Interviewer: The target is a thioesterase from Actinomycetes: MAHYRCDYPMRWSDMDAYGHVNNVQYLRFFEDARIEAFAAHQAGEGDKSLLDTGILVARHEIEYVKPLKWRPEPVHIDLWITTIKGARIDVGYEVYDEHPGEERVRYALAASTLVIYDLVSERPKRISHADVERLEALRGEPVPFRMRRAQ

The starting minibinder is: MSHLERFLERIYREFIEQMEDYALFLKKALEEAEGMPPEEREEYLREKAEMLRRYMEFFIETFERRLERVLEASR

Structure prediction before any mutation:
Amino acid sequence: MAHYRCDYPMRWSDMDAYGHVNNVQYLRFFEDARIEAFAAHQAGEGDKSLLDTGILVARHEIEYVKPLKWRPEPVHIDLWITTIKGARIDVGYEVYDEHPGEERVRYALAASTLVIYDLVSERPKRISHADVERLEALRGEPVPFRMRRAQ
Amino acid sequence: MSHLERFLERIYREFIEQMEDYALFLKKALEEAEGMPPEEREEYLREKAEMLRRYMEFFIETFERRLERVLEASR
Repeated sequence: MAHYRCDYPMRWSDMDAYGHVNNVQYLRFFEDARIEAFAAHQAGEGDKSLLDTGILVARHEIEYVKPLKWRPEPVHIDLWITTIKGARIDVGYEVYDEHPGEERVRYALAASTLVIYDLVSERPKRISHADVERLEALRGEPVPFRMRRAQ
Repeated sequence: MSHLERFLERIYREFIEQMEDYALFLKKALEEAEGMPPEEREEYLREKAEMLRRYMEFFIETFERRLERVLEASR
């Protein structure tokens, strides 16, 4: 399985006037998912884990596919790695519901560009090969965005 | 800072925010019920209380999973 799967409750107070998850809450989902996934896939050998480094989010891209209404039950979030190169990690996400016997309902697709850096020098730092090996277990296809337009 | 410390610092802030969210959920439910006949009010508030219970249970489940991930990573 190439995707890390997790679940998060939606915050009720962050709903818009129509009872839908506001756009900002998706970024919180993605941050929580990254922290959880990296903790689950870090190496215990050699250098410190990826979580002990600085992580700069250089870019987010989010495509909102379907409005997500608040409910007490968590929504599903898949996280995977699309690129690992040098100090850069590109991460993909899908926010969805899945019920037995039904097709998956997609709410959002997203991508993040992360840069790993040394906390002391504040410069980009090459990702350790132990961390690269662990993260390769999460390697997946490019995010299937459908609405790619230049501005 | 260790990632256990970093995690607990985030959880501290999340607890504060989540308690406020639960309070607002209840406050809103009580406000909406004020305009209802007594029989409708009781049923509505029962539904909201049950919904809040599940909402709180999911917060605990999520916390437990996230803590376990951090403890395994920190051994």

Designer: Every structure and binding effect here is computed, a prediction model's judgment of the interface rather than a measurement.

Interviewer: What do E17→I and K28→R in the binder's first helix do, together with Y55→K and F58→N in its second?

Designer: Predicted binding is greatly reduced, and the mutant cannot be placed reliably. Originally, E17 pairs with the target's R11 and R28, K28 touches its W12, and Y55 and F58 cover its loop around P72. No single edit can be blamed.

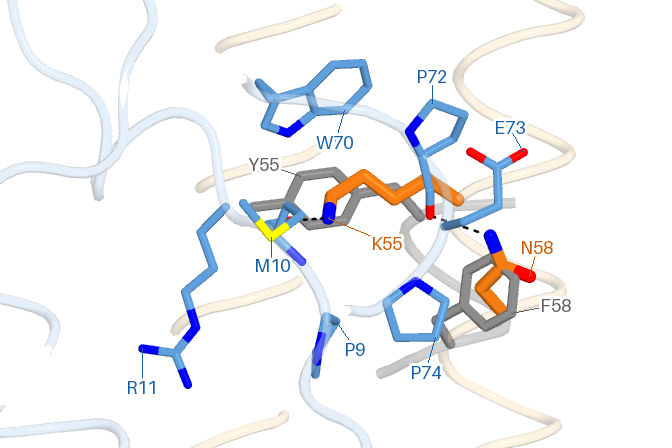
Y55→K and F58→N near target W70 and P72, with old side chains gray, new ones orange and target residues blue. Dashes in these pictures mark polar contacts in a single prediction; the text goes by what most predictions agree on, which may be fewer bonds.

Interviewer: And F58→N alone?

Designer: It ranks worse. Phenylalanine lies across the target's P72, E73 and P74. Asparagine hydrogen-bonds to the P72 backbone but covers less, suggesting that these prolines prefer a broad nonpolar face.

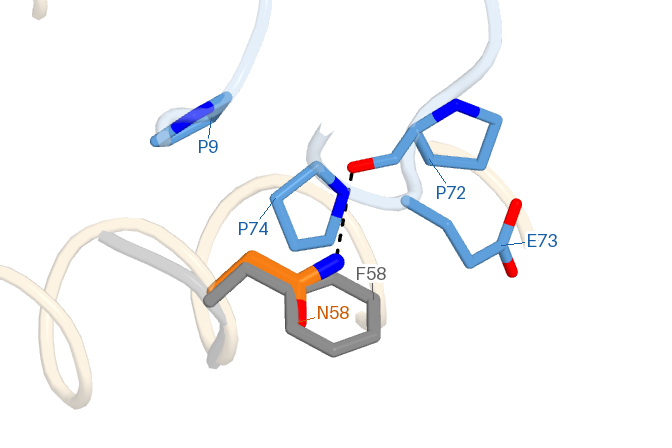
F58→N beside target P72, E73 and P74.

Interviewer: What about E17→Q?

Designer: Predicted binding is essentially unchanged. The salt bridges to target R11 and R28 give way to a glancing contact with R11, so they seem dispensable. The starting sequence remains the working design.

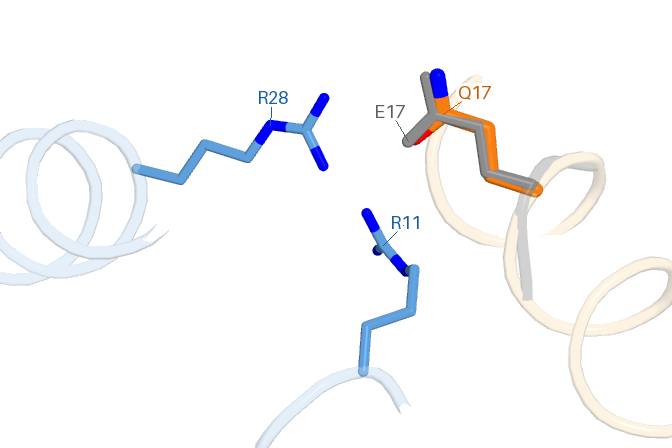
E17→Q with target R11 and R28.

Interviewer: Suppose F58→N joins H3→N, R10→Y and L26→I in the first helix.

Designer: That comes out behind in the prediction. N3 keeps a hydrogen bond to target Q42 but loses L51 and D52, while Y10 swaps a salt bridge to target D32 for a hydrogen bond. Position 26 stays off the interface. F58→N, costly alone, may account for the decline.

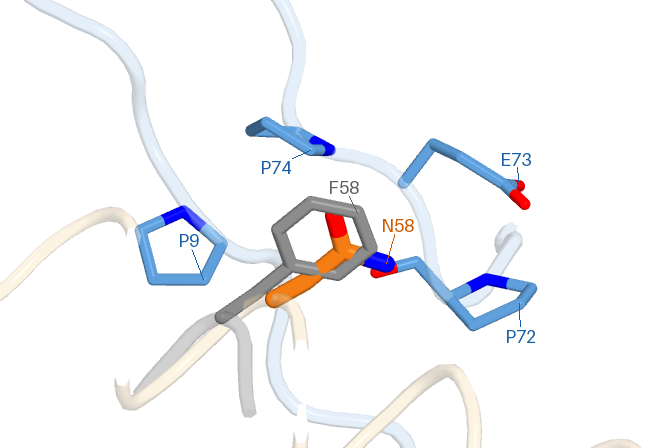
F58→N with target P9 and P72 to P74.

Interviewer: How about Y55→V, F58→H, R66→H and R69→V, all in the second helix?

Designer: The modelled interface deteriorates sharply, and the binder shifts. Valine cannot make tyrosine's hydrogen bonds to the target's M10 and W12 backbone, and H58 retains only target P74. The R66 salt bridge to target D32 and the R69 hydrogen bond to target Y4 also vanish.

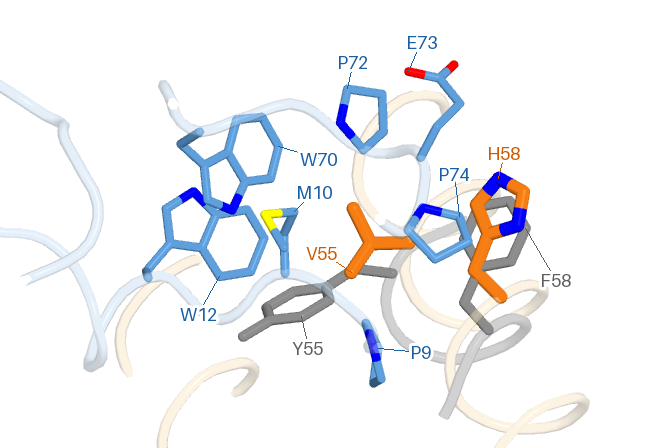
Y55→V and F58→H near target M10, W12 and P74.

Interviewer: What happens with F25→R, K28→E, R66→K and A73→G?

Designer: Predicted affinity falls. Position 25 loses the target's W70, E28 leaves its W12, and G73 only grazes its Q42. K66 trades target D32 for E36. Thinner coverage of the tryptophans is one plausible cause.

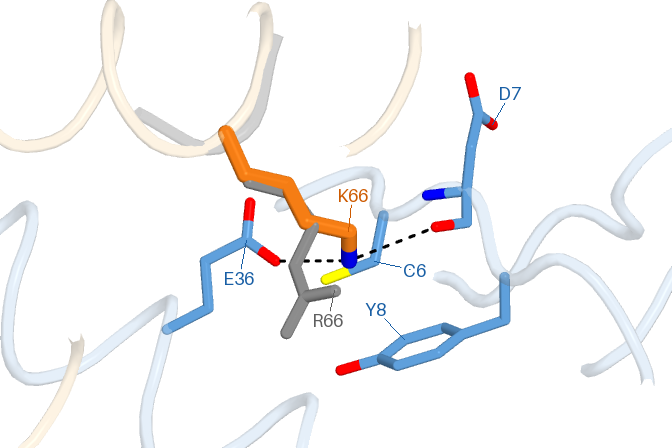
R66→K near target D7 and E36, with the old binder laid onto the new pose.

Interviewer: And R10→S, L24→F, M51→K and F59→Y?

Designer: This mutant ranks far worse. Serine gives up the salt bridge to target D32 and scarcely reaches I35, while K51 largely lets go of target W70 and P72. F24 gains contact with target W12, and position 59 stays marginal. The lost nonpolar contacts may outweigh that gain.

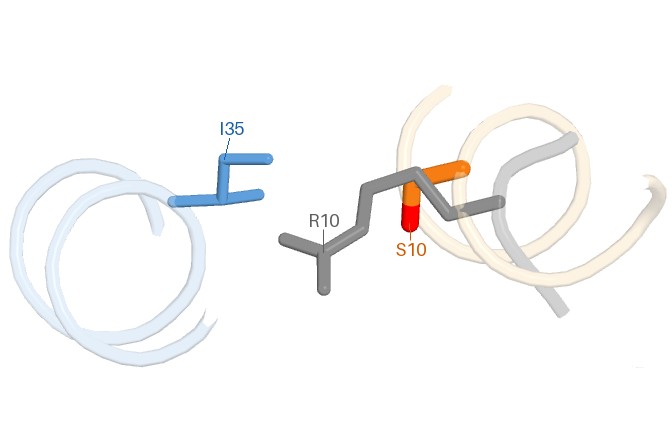
R10→S beside target I35, with the old binder laid onto the new pose.

Interviewer: What does R54→H do by itself?

Designer: Predicted binding is reduced. Arginine reaches from the second helix to form a salt bridge with target E73. Histidine, shorter and mostly neutral, just brushes target P72, so that charge pair probably matters.

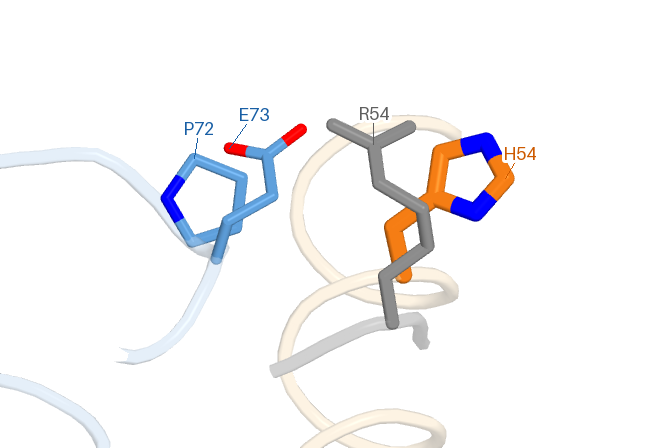
R54→H beside target P72 and E73.

Interviewer: And D21→S, in the first helix?

Designer: Predicted affinity falls steeply, leaving no dependable pose. Aspartate hydrogen-bonds to the backbone of target W12 and S13 and to the S13 side chain. Serine presumably lacks the reach and charge to hold that site.

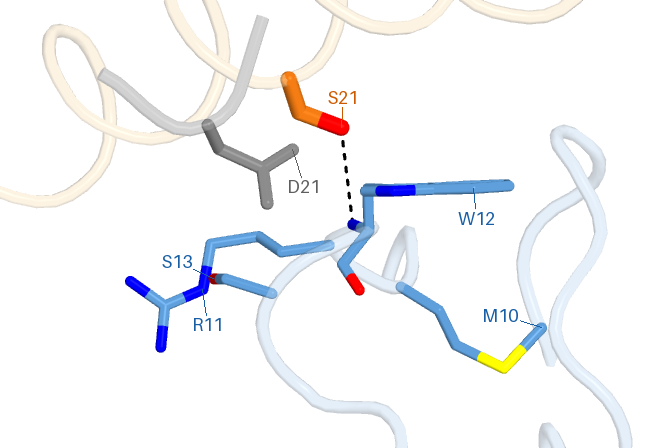
D21→S near target W12 and S13.

Interviewer: What about F58→R?

Designer: It ranks worse. Arginine still lies along target P72, E73 and P74, so the local contacts don't explain it. An aromatic ring may simply suit the prolines better.

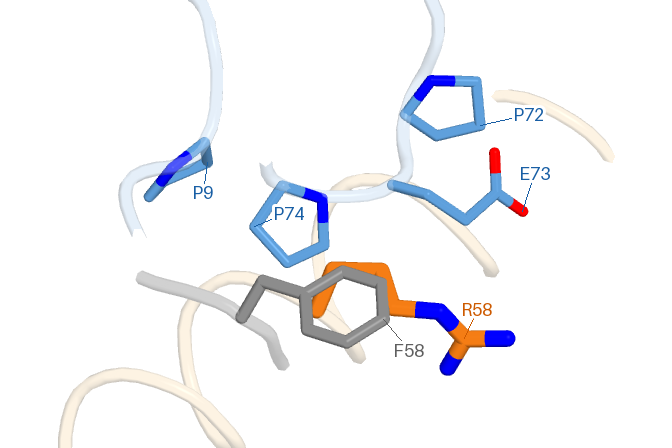
F58→R with target P72, E73 and P74.

Interviewer: How do D21→M, K28→E, F59→K and R65→L fare?

Designer: They come out far behind in the prediction, without a trustworthy pose. Methionine cannot reproduce the hydrogen bonds of D21, and leucine cannot form the R65 salt bridge to target E36. Losing D21 may suffice, judging by the serine mutant.

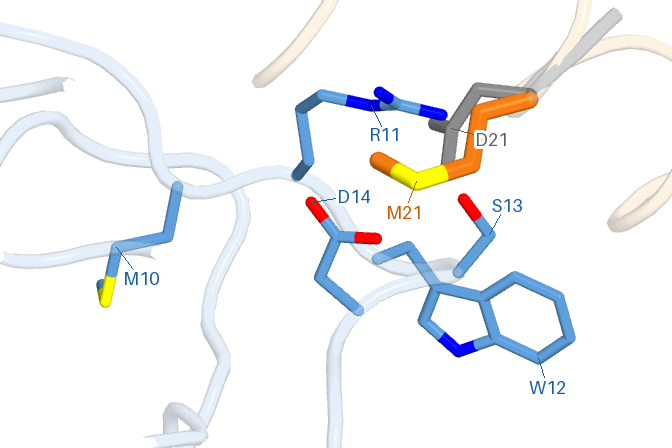
D21→M near target W12 and S13, with the mutant laid onto the earlier design's pose.

Interviewer: And Y55→R alone?

Designer: The modelled interface deteriorates badly. Arginine keeps the hydrogen bond to the target's M10 backbone and still touches W70 and P72, but loses W12. A flexible, charged chain probably fits this largely nonpolar site poorly.

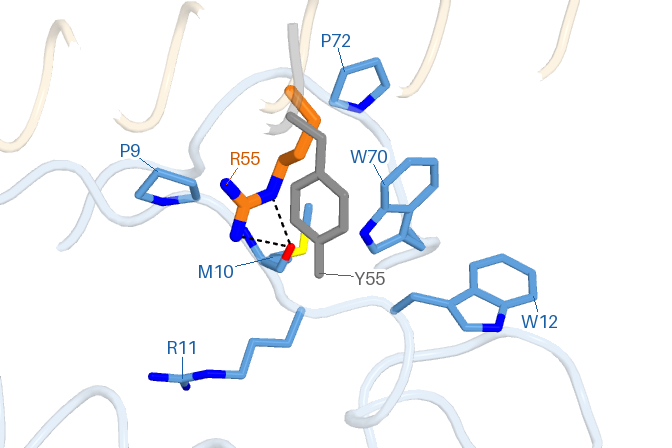
Y55→R among target M10, W12, W70 and P72.

Interviewer: What comes of H3→N, E14→K, Y55→H and F58→N?

Designer: Predicted binding is about the same, so the working design stays. N3 bonds to target A39 and Q42, and K14 turns a like-charge encounter with target D32 into a salt bridge. H55 holds target M10, W70 and P72. As F58→N is costly alone, the other edits together seem to offset it.

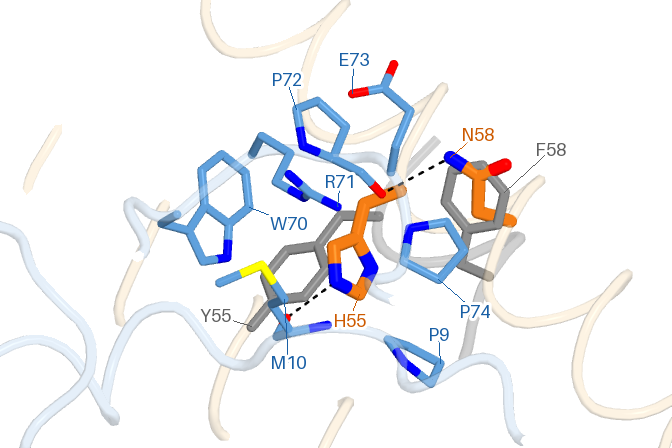
Y55→H and F58→N near target M10, W70 and P72.

Interviewer: Take R10→Y, E14→K, Y55→H and R66→K.

Designer: Predicted affinity rises, and this becomes the working design. Y10 gives up its predecessor's salt bridge but spreads over target D32, I35 and E36, hydrogen-bonding to E36. K14 pairs with target D32 and bonds to Y8, despite the nearby positive R28, while K66 pairs with target E36. That acidic patch appears better matched, though no edit is isolated. H55 loses target W12 just as arginine does, hinting that a neutral ring matters more than that contact.

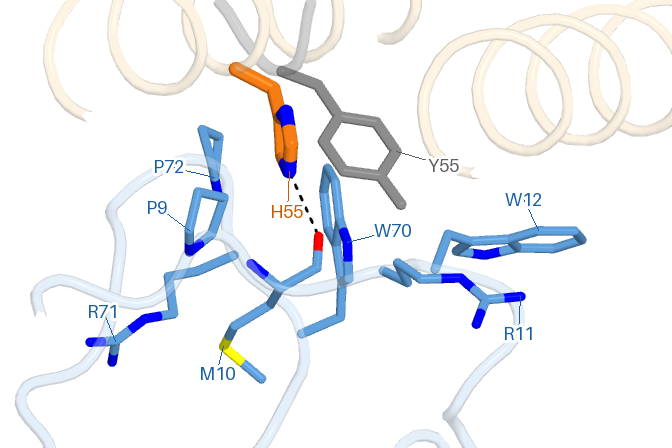
Y55→H among target M10, W12, W70 and P72.

Interviewer: On that design, what do F7→N, L24→F, M51→A and R65→L do?

Designer: Predicted binding holds level, so none is kept. N7 loosens contact with target E36 and A39, and L65 drops a salt bridge to target D7. A51 still touches target W70, and F24 settles against its W12 and S13. Gains and losses may cancel.

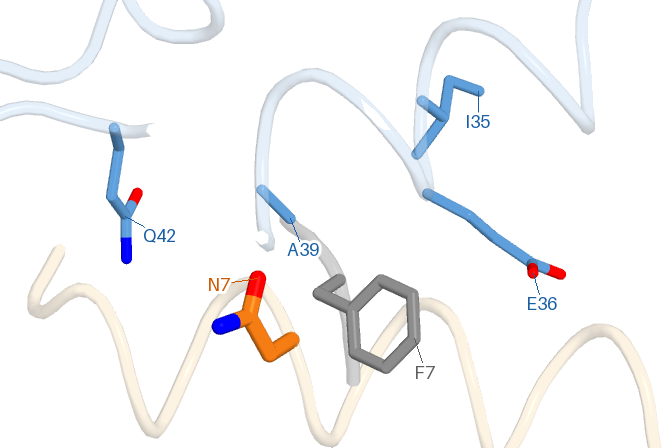
F7→N near target E36, A39 and Q42.

Interviewer: And H3→N alone on the working design?

Designer: Predicted binding is improved, and the edit stays. Histidine here only rests against target Q42, whereas asparagine hydrogen-bonds to target S49 and the A43 backbone. The binder's M1 and S2 also gain backbone bonds to target S49 and D47. The small amide apparently lets the binder's tip nestle into this loop, although earlier mutants containing it show no net gain.

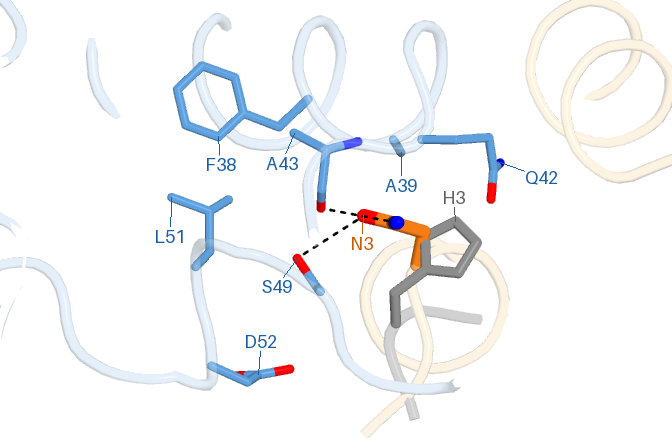
H3→N with target Q42, A43 and S49.

Interviewer: Which design is best overall?

Designer: The one carrying H3→N, R10→Y, E14→K, Y55→H and R66→K, which ranks far better than the start and has a confidently predicted interface: MSNLERFLEYIYRKFIEQMEDYALFLKKALEEAEGMPPEEREEYLREKAEMLRRHMEFFIETFERKLERVLEASR

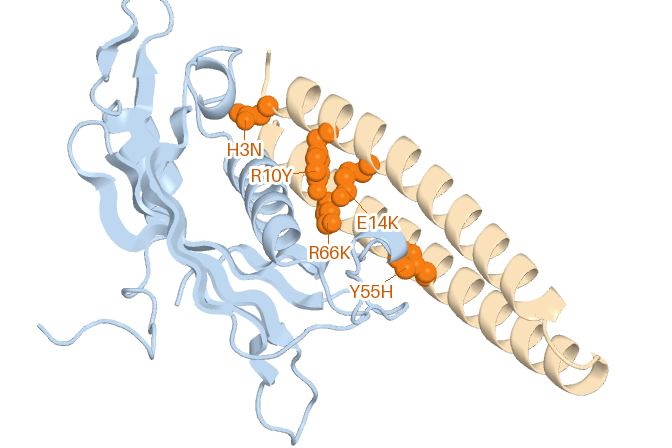
The final complex, with the target pale blue, the binder pale orange and the changed side chains as orange spheres.

Interviewer: What does this target want from a binder?

Designer: The predictions favor aspartate at binder position 21, bonded to target W12 and S13, and aromatic rings against the target's tryptophans and prolines: tyrosine or histidine at 55, phenylalanine at 58 and probably at 25. They also favor arginine at 54 for target E73, and asparagine at 3 for the loop around target S49. Tyrosine at 10 and lysines at 14 and 66 suit the target's D32 and E36, though the evidence for them comes only from combined edits.

The charge at binder position 17 looks optional. The edits to avoid, on these predictions, are replacing D21, putting a long positive chain at 55, shortening R54 to histidine, or trading F58 for a polar residue.